Design review of a nanobody against HrtA

The target was the bacterial putative hemin import ATP-binding protein HrtA: MLKFENVIKSFKDGNRNIEAVKDTNFEINKGDIVALVGPSGSGKSTFLTMAGALQTPTSGHILINNQDITTMKQKALAKVRMSEIGFILQATNLVPFLTVKQQFTLLKKKNKNVMSNEDYQQLMSQLGLTSLLNKLPSEISGGQKQRVAIAKALYTNPSIILADEPTAALDTENAIEVIKILRDQAKKRKKACIIVTHDERLKAYCDRSYHMKDGVLNLENETVE

The starting nanobody, numbered sequentially rather than by an antibody scheme, was: EVQLVESGGGLVQPGGSLRLSCVGSGRIYLYKYMGWYRQAPGQEPEFLARISTSGSATYADSVKGRFTISRDLAKSTVYLQMDYLKPEDTAVYYCNADTGDLVLIAWGQGTQVTVSS

Computed backbone of the complex, before any changes:
Amino acid sequence: MLKFENVIKSFKDGNRNIEAVKDTNFEINKGDIVALVGPSGSGKSTFLTMAGALQTPTSGHILINNQDITTMKQKALAKVRMSEIGFILQATNLVPFLTVKQQFTLLKKKNKNVMSNEDYQQLMSQLGLTSLLNKLPSEISGGQKQRVAIAKALYTNPSIILADEPTAALDTENAIEVIKILRDQAKKRKKACIIVTHDERLKAYCDRSYHMKDGVLNLENETVE
Amino acid sequence: EVQLVESGGGLVQPGGSLRLSCVGSGRIYLYKYMGWYRQAPGQEPEFLARISTSGSATYADSVKGRFTISRDLAKSTVYLQMDYLKPEDTAVYYCNADTGDLVLIAWGQGTQVTVSS
Repeated sequence: MLKFENVIKSFKDGNRNIEAVKDTNFEINKGDIVALVGPSGSGKSTFLTMAGALQTPTSGHILINNQDITTMKQKALAKVRMSEIGFILQATNLVPFLTVKQQFTLLKKKNKNVMSNEDYQQLMSQLGLTSLLNKLPSEISGGQKQRVAIAKALYTNPSIILADEPTAALDTENAIEVIKILRDQAKKRKKACIIVTHDERLKAYCDRSYHMKDGVLNLENETVE
Repeated sequence: EVQLVESGGGLVQPGGSLRLSCVGSGRIYLYKYMGWYRQAPGQEPEFLARISTSGSATYADSVKGRFTISRDLAKSTVYLQMDYLKPEDTAVYYCNADTGDLVLIAWGQGTQVTVSS
């Protein structure tokens, strides 16, 4: 579970105080997958980085699994990111001198709570990565790199998945497969999933969508299914 | 969405110097560390140096005293000054940035350094 309680994030722009995220209340529970849409500069990235414990709000409280992360020091925040949060970014940088397989070996060395070998093999098969394990990032396509990044984010068994334009570099068929995997993580594995996207096709797979404009977050739609 | 672009590689004679640059763009401000690695043909990748946002630097023993990492926060740029270069320093040099916990890591494409007489 992730909760924003009266969250504001402001930055200085010369003599002006710019509220990138205005007084915001938000909650997502285990089993939920939600879309966050809106124009560039609306505050979506700031919202997502605060939800991911990468930026501290100016005021208000952010709770992850009923634990207030807003007051945590950087060492404690790093533990929360490692154990609870899976980030999927639009442009991802794999370790260029490690094979696809070695990307996951590194994660396992640093994180004791990775997914089971059975779940890992199923995920890699679903993403079409099984034949690529011995390849370097320079030997695979941009779409294949993105799917490796998705697998890496899920491999650490996070409770909260934050995706920033996760399918922007993918064709339609691969984009739909990725969103189905994320929906399964939310529904079958009881995770909370937030997807920042401009892709209208992805909204149909989410429980609800929010629109962000000028720092204001509004519920836009709920999927009746 | 962070991009890292290395430059400054090239051919240099033994005993010479090079300065590598790595320019970060996008949300680089989220990353606590920037650093340098290298990989020579047929060898394991090697950590060289990293620098925090506060300017604290760490070096691998193999390059300590010869290589200096520095940064310009205003330009979002990290530098690797390499002095007294040896043929053994021939490699592809990679810049990286990370949040300090390996949750988010960004890598550059690499720049070739060749030390040859």

All structures and binding outcomes here were computed predictions, not measurements.

The first variant combined Y29H with A106P and, judging by the models, probably impaired binding. In the parent sequence, Y29 in the binder's CDR1 had only grazed target Q55, while A106 in CDR3 had rested against target N93. The variant could not be placed reliably, so no new contacts explained the result. Proline may have restricted the CDR3 backbone, but its effect was not isolated.

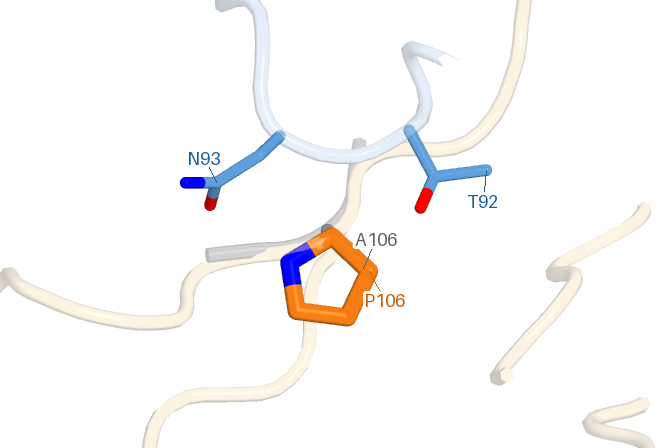
A106P is shown near target T92 and N93, with the old side chain gray, the new one orange and target residues blue. Only one of the repeated predictions is pictured each time, with dashes for its possible hydrogen bonds; the text follows the consensus of the predictions, so the two can differ.

Between the parent sequence and the Y31M and D101Y variant, the better predicted binder was the parent. Binder Y31 had just reached target L89, whereas D101 had lain against target A78 and M82 and formed a salt bridge with R81. Losing that charge pair was a plausible cause, although the new complex was too uncertain to confirm it.

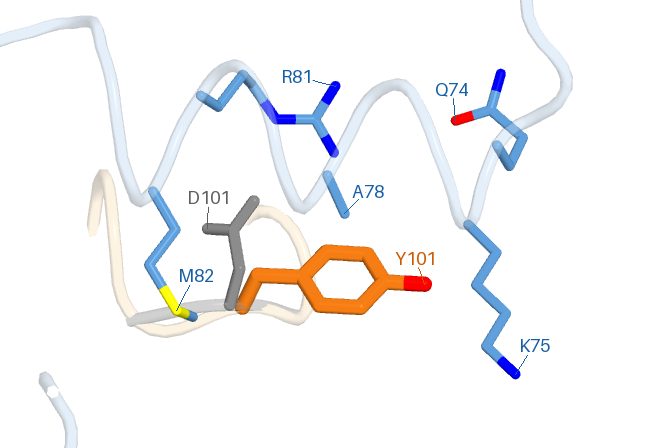
D101Y is shown beside target A78, R81 and M82.

With R27T and V103W present, the binder's predicted hold stayed about the same, and neither mutation was kept. T27 gave up the salt bridge from R27 to target D164. W103 retained valine's contacts with target R81, M82 and F87, added L54 and I85, and hydrogen-bonded to the backbone of R81 and I85, while binder L104 left target L54. A gain in CDR3 may have offset a loss in CDR1.

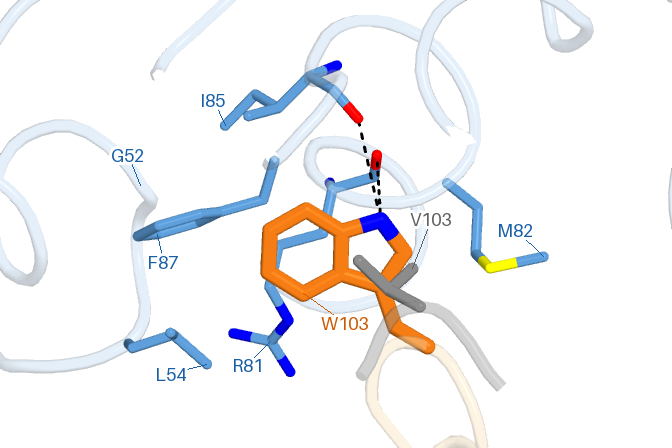
V103W is shown among target L54, R81, M82, I85 and F87.

V103F alone probably improved binding in the models, and it entered the parent sequence. Phenylalanine kept the contacts with target R81, M82 and F87 and extended to L54 and I85, although binder L104 lost its packing against target F87. The ring apparently filled this largely hydrophobic pocket better than the short valine had.

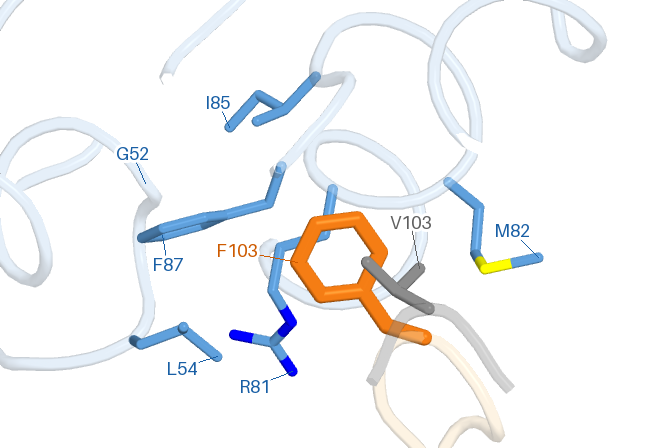
V103F is shown with target L54, R81, M82, I85 and F87 around it.

Of the parent sequence and the K32N variant, neither was predicted to bind better, so lysine stayed. Binder K32 had hydrogen-bonded to target Q74, and the shorter asparagine found no lasting partner. That bond therefore seemed to contribute little.

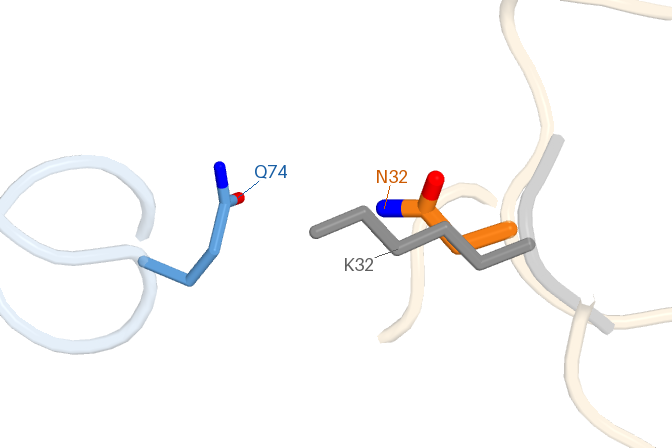
K32N is shown next to target Q74.

With R27G and F103I in place, the modeled grip loosened, and both were dropped. Glycine removed the binder's contact with target S45 and its salt bridge to D164. I103 still met target R81 and M82 but fell short of L54, I85 and F87, even as binder L104 regained F87. Either the emptier pocket or the missing arginine could have been responsible.

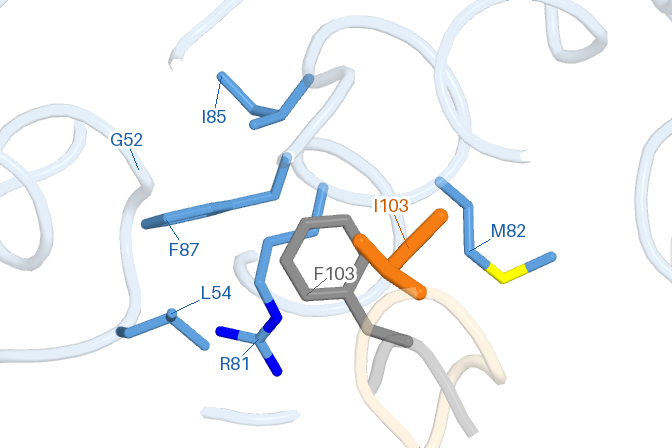
F103I is shown among target L54, R81, M82, I85 and F87.

D101Y together with I105V was predicted to impair binding, leaving the parent sequence unchanged. Y101 packed against target R81 and F87 and hydrogen-bonded to the backbone of I85 and F87, but the salt bridge was gone and binder K32 now sat near the like-charged R81. Neighboring contacts also shifted, with binder L30 losing target L54 and binder F103 losing target M82. V105, like isoleucine, only brushed target N93. The new contacts apparently could not replace an acid facing R81.

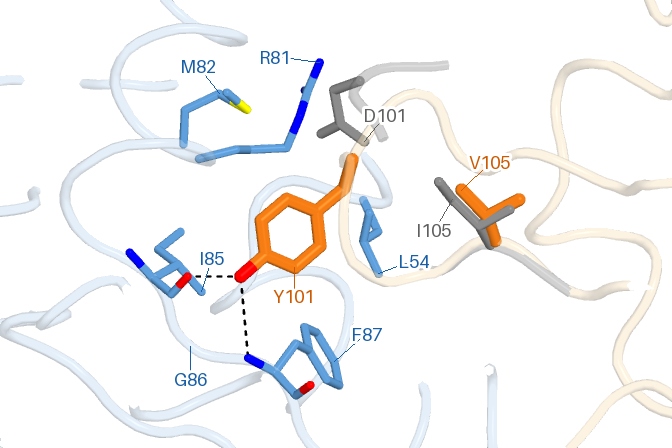
D101Y and I105V are shown with target R81, I85 and F87, the old binder laid onto the new pose.

Set against the R27S and L104E variant, the parent sequence was expected to bind better and was retained. S27 lost arginine's contacts with target S45 and D164. E104 exchanged packing against target L54 and L89 for a hydrogen bond to N93, and binder F103 lost target M82. New backbone hydrogen bonds from binder V2 and W107 to target T92 did not compensate. A charge probably suited leucine's nonpolar surroundings poorly, though R27S may have shared the blame.

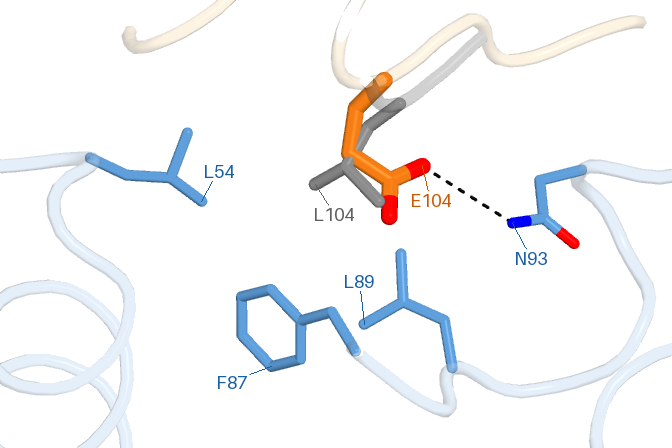
L104E is shown near target L54, F87, L89 and N93.

Once R27F and T99I were introduced, the predicted hold tightened, and both were carried forward. F27 traded the salt bridge for packing against target T49, L54 and L89, and I99 settled onto target L54, which threonine had only skimmed. Binder E1 gained contact with target Q90 and a backbone hydrogen bond to D164, binder L104 regained target F87, and binder K32 lost its bond to target Q74. Covering the hydrophobic patch seemed worth more than the lost polar contacts, although the credit could not be divided between the mutations.

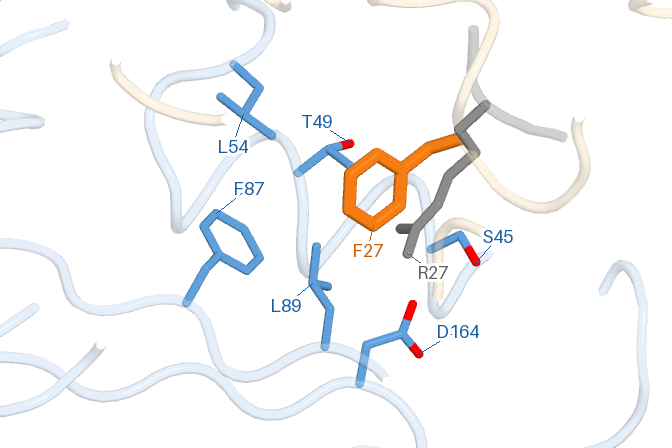
R27F is shown with target S45, T49, L54, L89 and D164.

L104V probably impaired binding severely, according to the models, and was discarded. Binder L104 had rested on target L54 and F87, and with valine no dependable complex emerged. The shorter, beta-branched side chain may have failed to reach them or distorted CDR3, but the contacts alone did not account for so large a loss.

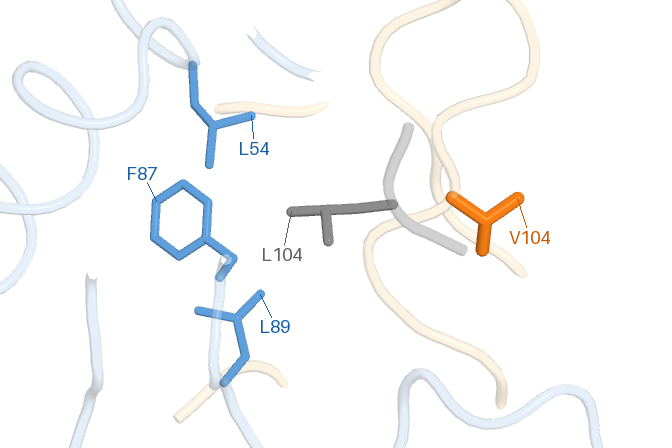
L104V is shown beside target L54, F87 and L89.

Of the parent sequence and the F27N variant, the stronger modeled binder was the parent, so F27 remained. Asparagine made no stable contact where the ring had covered target T49, L54 and L89. Binder E1 also lost its bond to target D164, and binder L104 left target F87, while binder K32 and I99 picked up target Q74 and R81, respectively. This single mutation suggested that the ring mattered in its own right.

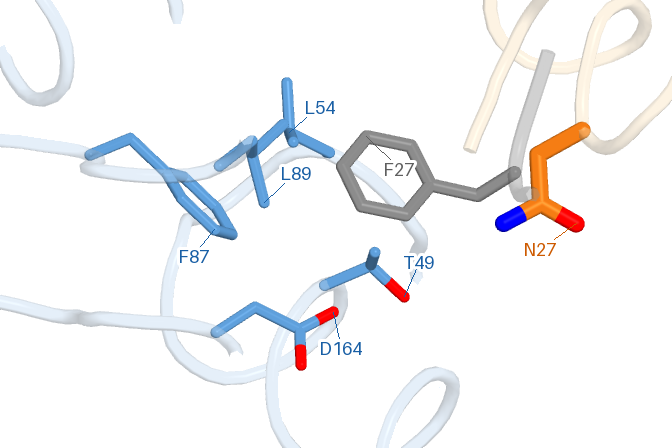
F27N is shown near target T49, L54 and L89.

With S54G and I105E present, the computed grip grew firmer, and the pair joined the parent sequence. Binder position 54, in CDR2, had no stable target contact before or after. E105 lightly touched target T92, N93, V95 and K110, where isoleucine had grazed only N93. Binder F27 gained target F87 and binder Y37 gained target F97, while binder L104 lost target L54. Attraction to K110 may have helped, but no salt bridge appeared, and the cause stayed unclear.

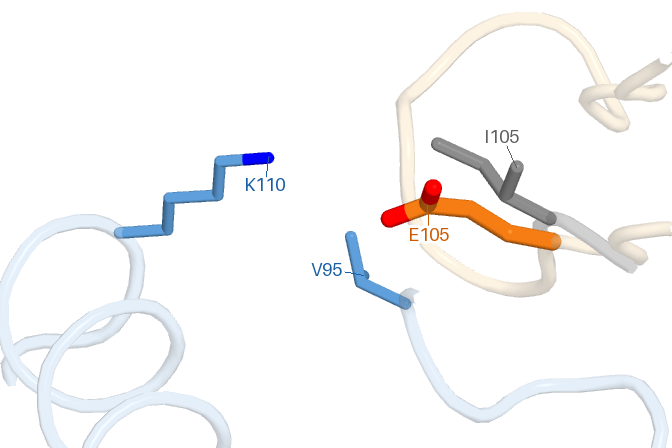
I105E is shown with target V95 and K110.

K32N combined with D98E likely weakened binding in the predictions and was not adopted. N32 lost a faint contact with target Q74, and E98 barely reached target K110, where aspartate had had no steady partner. Binder F27 and D101 gained contacts, but at the N-terminus E1 lost its bond to target D164, and V2 let go of target L89 and T92. Since K32N had been neutral in an earlier parent, D98E or the combination was the likelier cause.

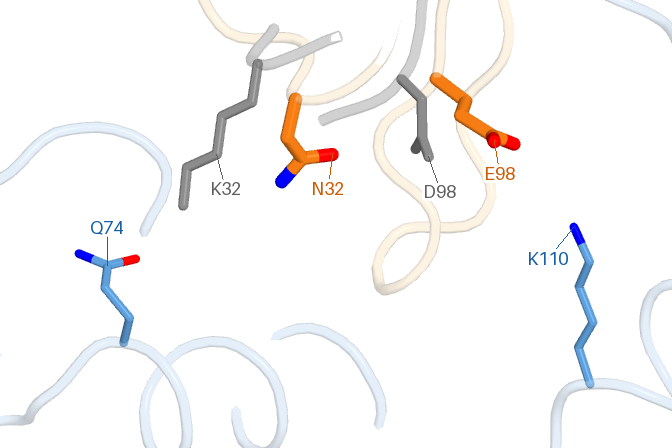
K32N and D98E are shown with target Q74 and K110.

Between the L30H and L102W variant and the parent sequence, the predictions favored the parent, which was kept. H30 held on to target Q55 but lost T49, while W102 stayed on target K110 and added M82. Binder E1 again lost its bond to target D164. The extra CDR3 packing may not have repaid a more polar CDR1, though the mutations were not tested separately.

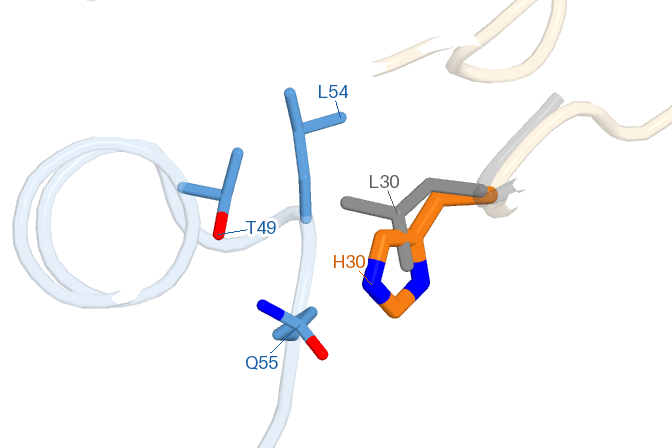
L30H is shown beside target T49, L54 and Q55.

With F27N and D101S together, the predicted hold loosened sharply, and both were rejected. In the parent sequence, F27 had covered target T49, F87 and L89, and D101 had touched target A78 and paired with R81. The variant had no trustworthy placement. Its loss exceeded that of F27N in an earlier parent, which hinted that the salt bridge also mattered.

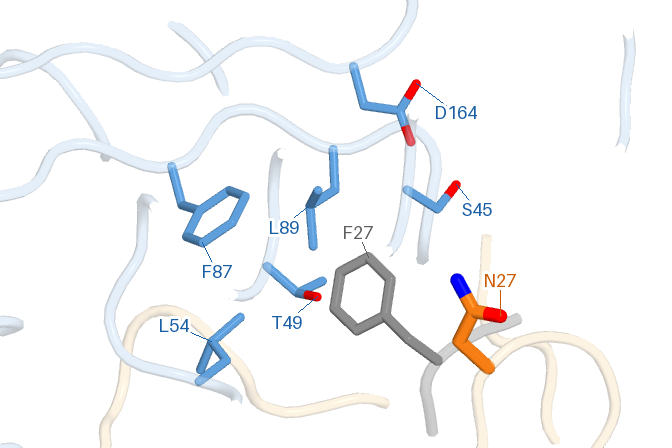
F27N is shown among target T49, F87 and L89.

F27L with I99Y was expected to impair binding and was set aside. L27 only skimmed target T49, L89 and D164, and binder V2 lost target L89. Y99 packed against target L54 and R81 and hydrogen-bonded to the L54 backbone, and binder L104 regained target L54. Those gains seemingly did not make up for the missing ring at position 27, although tyrosine could have carried its own cost.

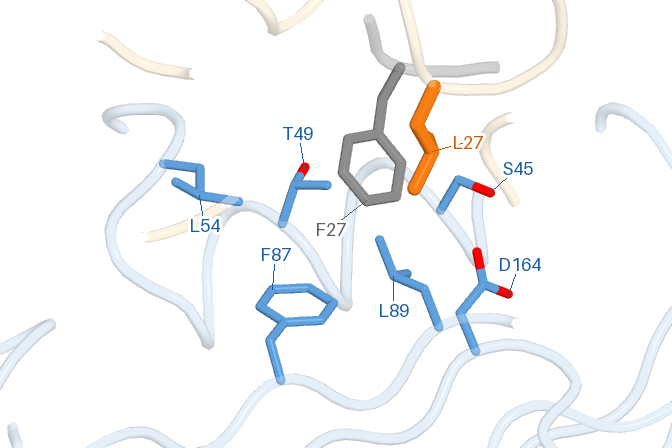
F27L is shown near target T49, F87, L89 and D164.

The best design carried R27F, S54G, T99I, V103F and I105E, had a confidently modeled interface, and was predicted to bind far better than the start: EVQLVESGGGLVQPGGSLRLSCVGSGFIYLYKYMGWYRQAPGQEPEFLARISTGGSATYADSVKGRFTISRDLAKSTVYLQMDYLKPEDTAVYYCNADIGDLFLEAWGQGTQVTVSS

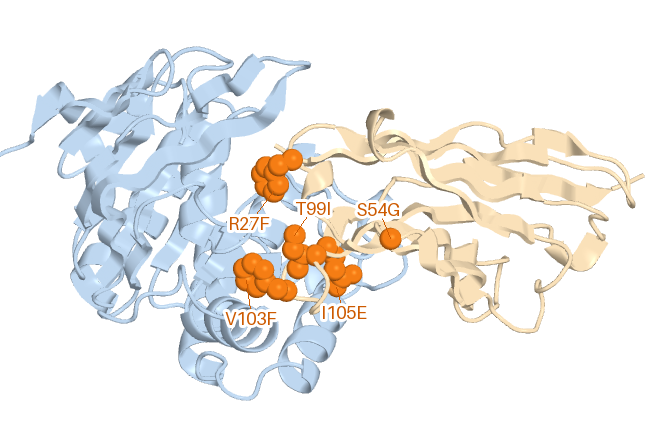
The whole final complex is shown with the target pale blue, the binder pale orange and the side chains that differ from the start as orange spheres.

Overall, the predictions favored hydrophobic coverage of target L54, F87 and L89 and their neighbors. The clearest preferences in the binder were phenylalanine at 103, in the pocket lined by target L54, R81, M82, I85 and F87; phenylalanine at 27, over target T49, F87 and L89; and leucine at 104. Isoleucine at 99, leucines at 30 and 102, and aspartate at 101 opposite target R81 were supported only by paired mutations, as were G54 and E105. The binder's framework also carried part of the interface but was never varied: E1 and V2 met target L89, Q90, T92 and D164, while Y37, P45, Y94 and W107 covered the target loop from L94 to F97.

The predictions disfavored variants that put a smaller or polar residue in place of binder F27, shrank F103, shortened or charged L104, removed the acid at 101, or included proline at 106. Added hydrogen bonds did not rescue variants that gave up core packing or the salt bridge to target R81.